Antibody mutations at the surface of a bacterial PAS domain protein

The target was a PAS domain S-box protein from a Synergistaceae bacterium.

Target sequence: MQNSLEDYSRIFDALLQNSQDAIALCDTDQVILKINRAFTELFGHTEEEAVGKRLDLLVATTPEMMASSDMQVDRIRIWEKVFTQAVHRTRKDGSTVPVSIEGNVFRLANGERLVLWNYREIPAEEGPGD

Starting antibody Fv, numbered sequentially along each chain: VH: EVQLQQSGPELVQPGASVKISCKTSGYTLTDSNMHWVKQSHGKSLEWIGGIGDDLGETSYKQSFKDKATLTVDKSSSTAYMELNSLTSEDSAVYYCATGQLDYWGQGTLVTVSA VL: DILLTQSPAILSVSPGERVSFSCRASQSVDSDLHWFQQRINGSPRLLIEYANQLASGIPSRFSGSGSGTDFTLTINSVESEDIADYYCQQDFGVTLTFGSGTKLEIK

All structures and binding effects are computational predictions, with no experimental measurement behind them.

Light-chain p.Asp32Asn, in CDR-L1, was predicted to be advantageous. The aspartate had formed a salt bridge with target Arg75 and a hydrogen bond with target Thr84. Asparagine gave up the bridge but kept the bond, rested against Thr84 and added a hydrogen bond to the backbone of target Phe83, while light-chain Gln53 settled against target Gln85. An amide can donate hydrogen bonds as well as accept them, which probably suits this strand better than a carboxylate does. The mutant became the current lead.

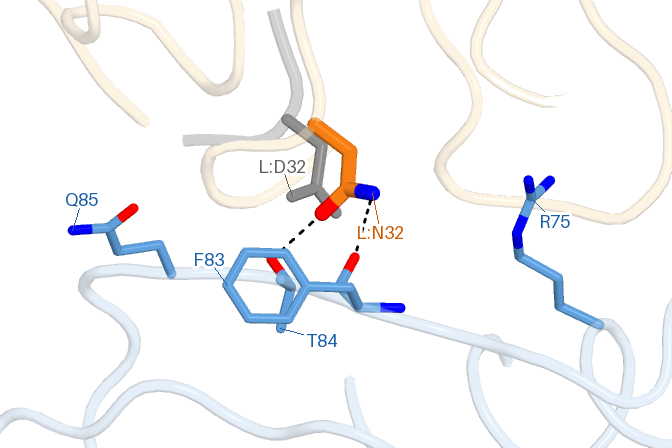
Light-chain p.Asp32Asn near target Arg75, Phe83, Thr84 and Gln85, with the old side chain gray, the new one orange and target residues blue. Here and below, any dashes link polar atoms that lie close in one sampled model; the discussion ignores those that don't recur across predictions.

Heavy-chain p.Ile51Trp + p.Glu57Phe, both in CDR-H2, was predicted to be highly damaging. Like the isoleucine, the tryptophan only grazed target Trp79. The phenylalanine stayed loosely near target Arg77, Ile78 and Arg113 and also brushed Glu80 and Arg107. The rings thus added bulk without firm packing, although such faint contacts hardly explain so large a loss. The current lead was kept.

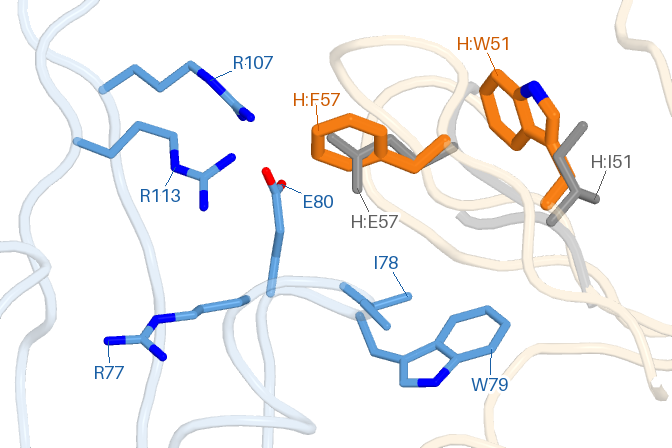
Heavy-chain p.Ile51Trp + p.Glu57Phe with target Arg77, Ile78, Trp79, Glu80, Arg107 and Arg113.

In CDR-L3, light-chain p.Asp91Asn + p.Phe92Met was predicted to be tolerated, bringing no real change. Residue 91 lost its salt bridge to target Arg75 but retained its packing and backbone hydrogen bond there, and methionine lay against target Ser68 and Met71 as phenylalanine had. The bond from light-chain Asn32 to the target Phe83 backbone also disappeared. A flexible hydrophobic side chain could apparently stand in for the ring, but the pair was not adopted.

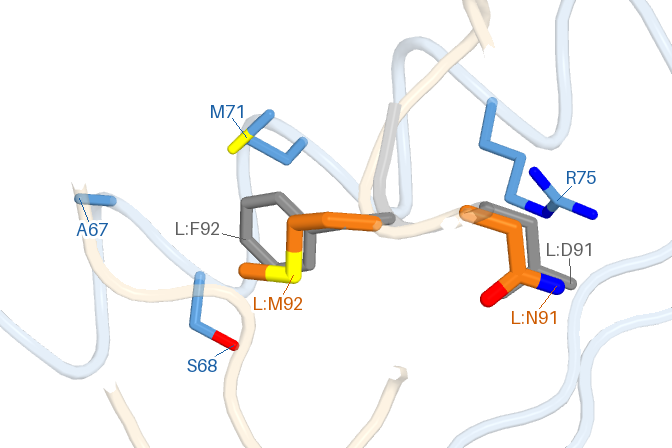
Light-chain p.Asp91Asn + p.Phe92Met with target Ala67, Ser68, Met71 and Arg75.

The mutant carrying heavy-chain p.Asn33Tyr + light-chain p.Gln53Asn was far less likely to bind, by the model. In the current lead, Asn33 of CDR-H1 lay against target Trp79, and Gln53 of CDR-L2 both touched and hydrogen-bonded to target Gln85. The mutant could not be placed reliably, so its contacts are unknown. Tyrosine may have crowded Trp79, or the shorter amide may have fallen short of Gln85. Both mutations were dropped.

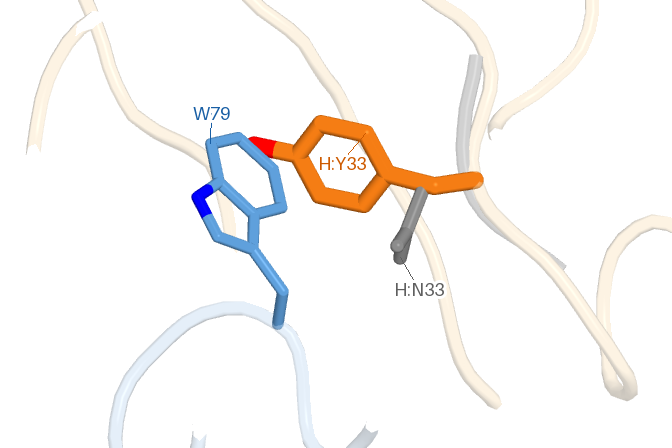
Heavy-chain p.Asn33Tyr beside target Trp79, with the mutant laid onto the earlier design's pose.

Light-chain p.Gly93Asn was predicted to be harmful and was set aside. Both residues made only glancing contact with target Met71 and Arg75, and heavy-chain Asp53 even gained a salt bridge to target Arg107. The contacts do not account for the decline; CDR-L3 may depend on the backbone freedom of glycine here.

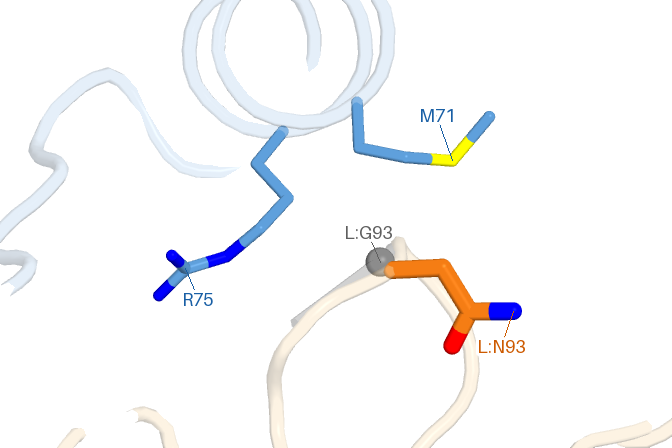
Light-chain p.Gly93Asn near target Met71 and Arg75.

For heavy-chain p.Asp54Arg + p.Glu57Pro, the predicted effect was severely damaging. Asp54 had just reached target Arg107, whereas arginine found no stable partner. Proline packed against target Ile78, which the glutamate had only skimmed, but the antibody shifted on the target and light-chain Gln53 lost its packing with target Gln85. Repulsion from Arg107 or a proline-constrained CDR-H2 could have been responsible. The current lead stood.

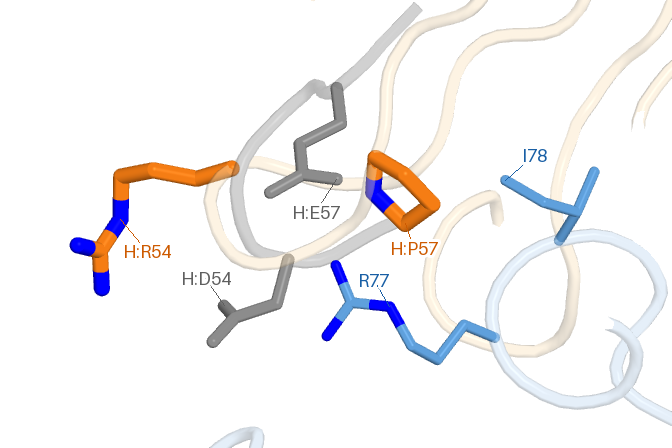
Heavy-chain p.Asp54Arg + p.Glu57Pro near target Arg77 and Ile78, with the old binder laid onto the new pose.

Light-chain p.Gln27Asn was predicted to be harmless, though no improvement, and was not retained. This CDR-L1 glutamine had scarcely reached target Met71, and the shorter asparagine made no lasting contact. The position seemed too peripheral for the difference to matter.

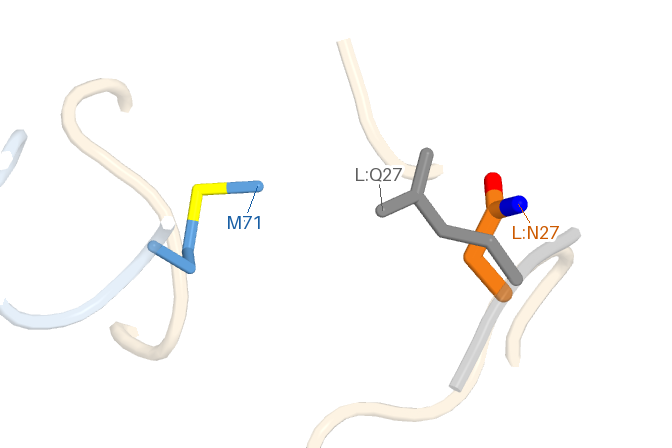
Light-chain p.Gln27Asn beside target Met71.

With light-chain p.Asn32Thr + p.Asn52Lys, the antibody was much less likely to bind, by the model. Threonine still touched target Thr84 but lacked the hydrogen bonds to that residue and to the target Phe83 backbone. In CDR-L2, lysine lost the asparagine's faint contact with target Glu125. Light-chain Gln53 and Phe92 also stopped packing on target Gln85 and Ser68, respectively. The missing amide at position 32 is a plausible cause, though it was not tested alone. Neither mutation went forward.

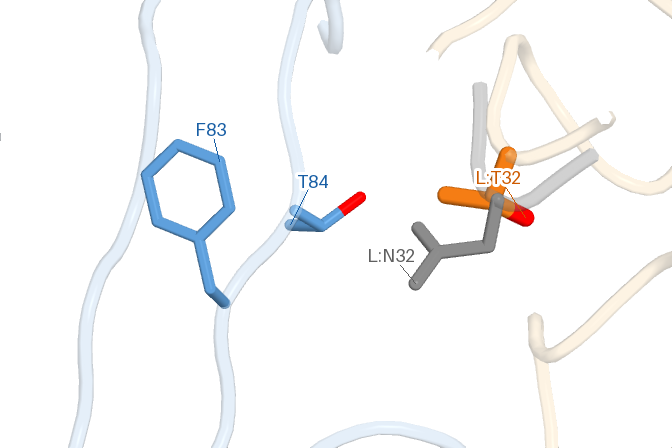
Light-chain p.Asn32Thr with target Phe83 and Thr84.

Heavy-chain p.Asn33Asp + p.Asp54Asn was predicted to be very harmful and was rejected. Asn33 had rested on target Trp79 and Asp54 had lightly touched target Arg107, but no dependable model of the mutant complex emerged. One possibility is that a charge at position 33 was costly to bury against the indole ring.

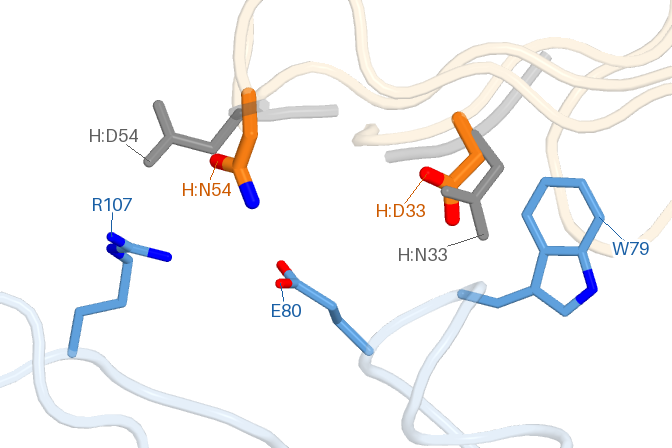
Heavy-chain p.Asn33Asp + p.Asp54Asn near target Trp79, Glu80 and Arg107, with the mutant laid onto the earlier design's pose.

Heavy-chain p.Glu57Lys + light-chain p.Gln53Arg made the antibody more likely to bind, by the model. Where glutamate had been only loosely engaged, lysine hydrogen-bonded to the backbone of target Arg77, despite lying near the like charge of target Arg113. Its amino group is a natural donor for a backbone carbonyl. Arginine kept the packing on target Gln85 without the glutamine's hydrogen bond, and light-chain Ser31 joined it against that residue. Either mutation could have supplied the gain, and both entered the current lead.

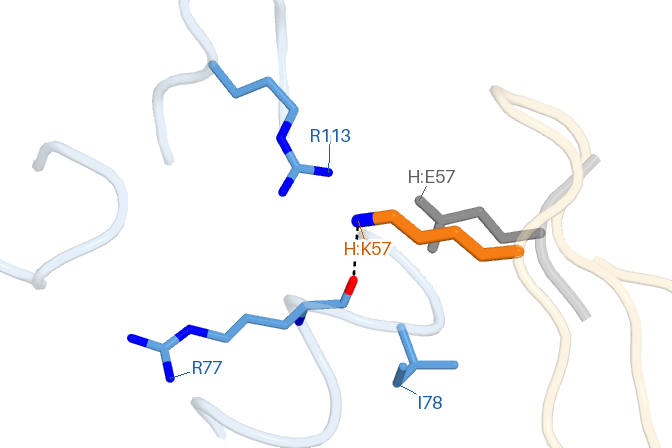
Heavy-chain p.Glu57Lys with target Arg77, Ile78 and Arg113.

Heavy-chain p.Asp54Asn + p.Ser59Asp was predicted to be strongly damaging. Asp54, by now salt-bridged to target Arg107 though close to the like-charged Glu80, gave way to an asparagine with no persistent contact. Ser59 had touched target Trp79, and its replacement lay against both Ile78 and Trp79, putting a charge on a hydrophobic surface. The antibody moved, and heavy-chain Lys57 and light-chain Asp30 lost their bonds to target Arg77 and Ser68. New contacts with target Phe83 and His88 evidently did not compensate, and the mutant was discarded.

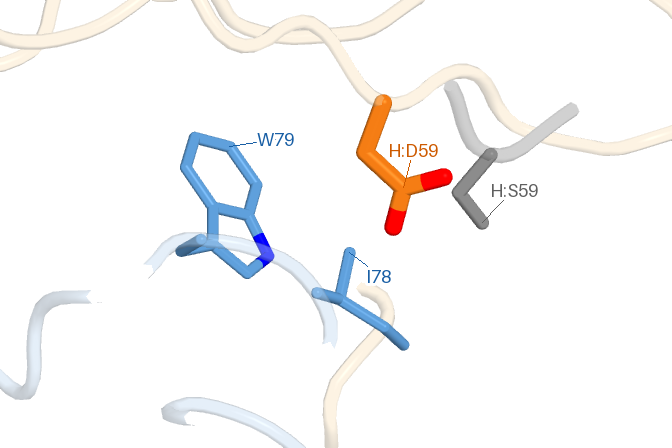
Heavy-chain p.Ser59Asp against target Ile78 and Trp79.

The combination heavy-chain p.Gly50Leu + light-chain p.Phe92Trp was predicted to be markedly harmful. Gly50 had sat at the edge of target Trp79, and Phe92 had covered target Ser68 and Met71. The mutant yielded no trustworthy binding arrangement. Both replacements added volume, so crowding at either site is conceivable. The current lead was unchanged.

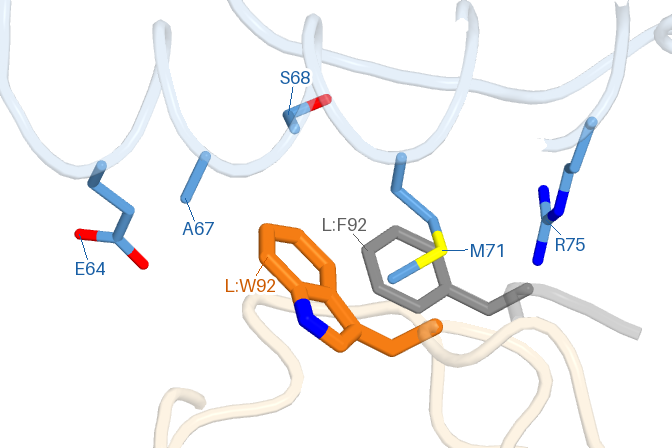
Light-chain p.Phe92Trp with target Glu64, Ala67, Ser68, Met71 and Arg75.

Heavy-chain p.Gly52Asn + light-chain p.Phe92Tyr was predicted to be helpful. The CDR-H2 glycine had merely grazed target Trp79, whereas asparagine hydrogen-bonded to target Glu80 and the Ile78 backbone. Tyrosine preserved the ring's packing on target Ser68 and Met71. Heavy-chain Leu55 and light-chain Arg53 gained packing on target Glu80 and Phe83, respectively, and heavy-chain Lys57 no longer sat close to target Arg113. The new amide bonds offer an attractive explanation, but the mutations were not separated. Together they formed the new current lead.

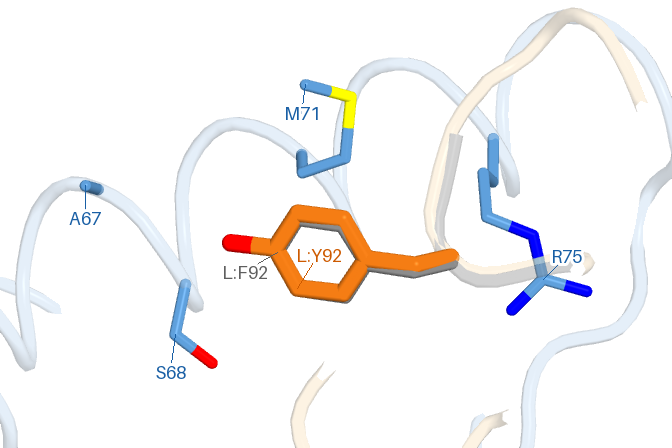
Light-chain p.Phe92Tyr with target Ala67, Ser68, Met71 and Arg75.

Heavy-chain p.Asn52Lys + light-chain p.Tyr92Asn left the antibody far less likely to bind, by the model. Lysine traded the hydrogen bonds to target Ile78 and Glu80 for packing and a salt bridge with Glu80. The small, polar asparagine at position 92 lost the packing on target Ser68 and Met71. Hydrogen bonds from heavy-chain Asn33 and light-chain Asn32 and Tyr50 to target Trp79, Thr84 and Gln85, respectively, vanished too. A salt bridge apparently could not repay such widespread losses, and the pair was not kept.

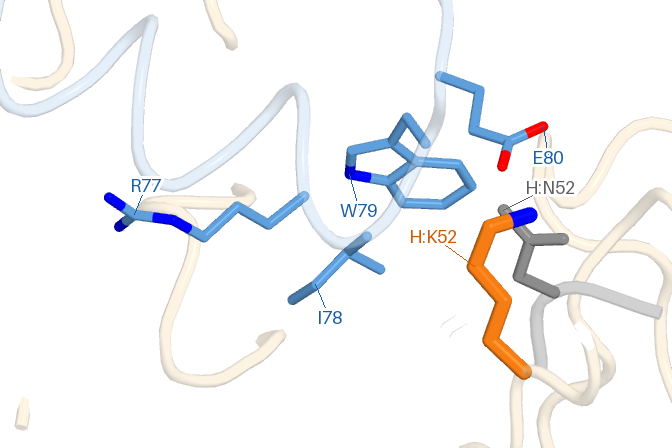
Heavy-chain p.Asn52Lys near target Arg77, Ile78, Trp79 and Glu80.

On its own, heavy-chain p.Asp54Asn was predicted to be tolerated, with essentially no effect, and the current lead remained. It removed a like-charge pairing with target Glu80, leaving only light contact with Glu80 and Arg107. This points to heavy-chain p.Asn33Asp and p.Ser59Asp as the likelier culprits in the earlier mutants containing it, although those had different backgrounds.

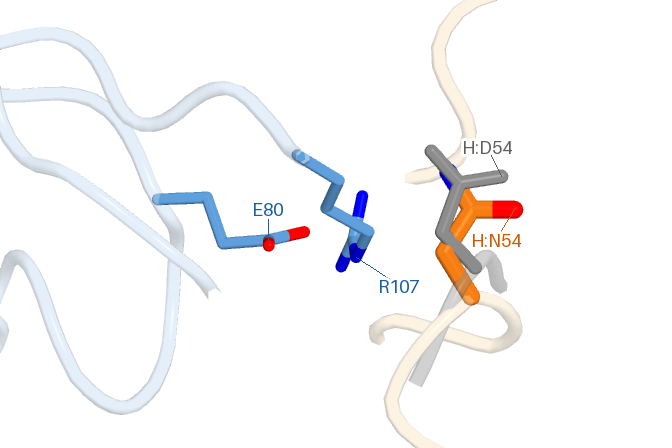
Heavy-chain p.Asp54Asn with target Glu80 and Arg107.

The best design overall carried heavy-chain p.Gly52Asn + p.Glu57Lys and light-chain p.Asp32Asn + p.Gln53Arg + p.Phe92Tyr. It was far more likely to bind than the starting antibody, by the model, and its interface was predicted with confidence.

Final sequence: VH: EVQLQQSGPELVQPGASVKISCKTSGYTLTDSNMHWVKQSHGKSLEWIGGINDDLGKTSYKQSFKDKATLTVDKSSSTAYMELNSLTSEDSAVYYCATGQLDYWGQGTLVTVSA VL: DILLTQSPAILSVSPGERVSFSCRASQSVDSNLHWFQQRINGSPRLLIEYANRLASGIPSRFSGSGSGTDFTLTINSVESEDIADYYCQQDYGVTLTFGSGTKLEIK

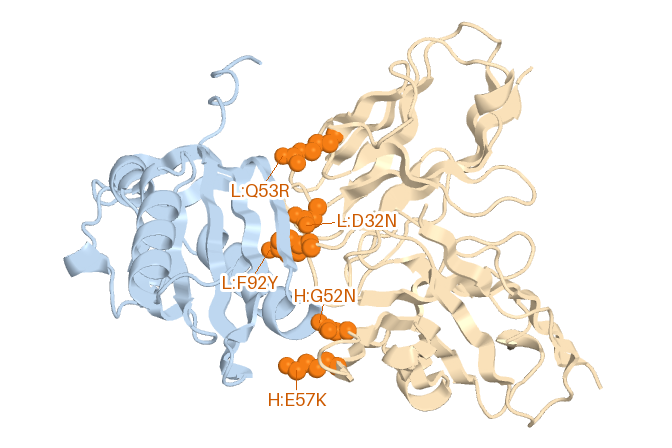
The final complex, with the target pale blue, the binder pale orange and side chains that differ from the start as orange spheres.

For this target, the predictions favor surrounding its Trp79 with modest, uncharged side chains, here heavy-chain Asn33, His35 and Ser59, and offering hydrogen-bond donors to the nearby backbone. Heavy-chain Asn52 and Lys57 did this at target Ile78 and Arg77, with Asn52 also engaging Glu80. Along the target strand from Phe83 to Gln85, they favor an amide at light-chain 32, the best-isolated gain, supported by light-chain Ser31, Tyr50 and Arg53. On the target's helical face, light-chain 92 appears to need a sizeable, largely hydrophobic side chain over Ser68 and Met71, while light-chain Asp91 and Val94 hold target Arg75.

The predictions argue against replacing light-chain Gly93 with asparagine and, on the weaker evidence of paired mutations, against added bulk or negative charge around target Trp79, phenylalanine or proline at heavy-chain 57, and tryptophan or asparagine at light-chain 92. Throughout, well-placed hydrogen bonds and preserved packing were better guides to predicted binding than salt bridges.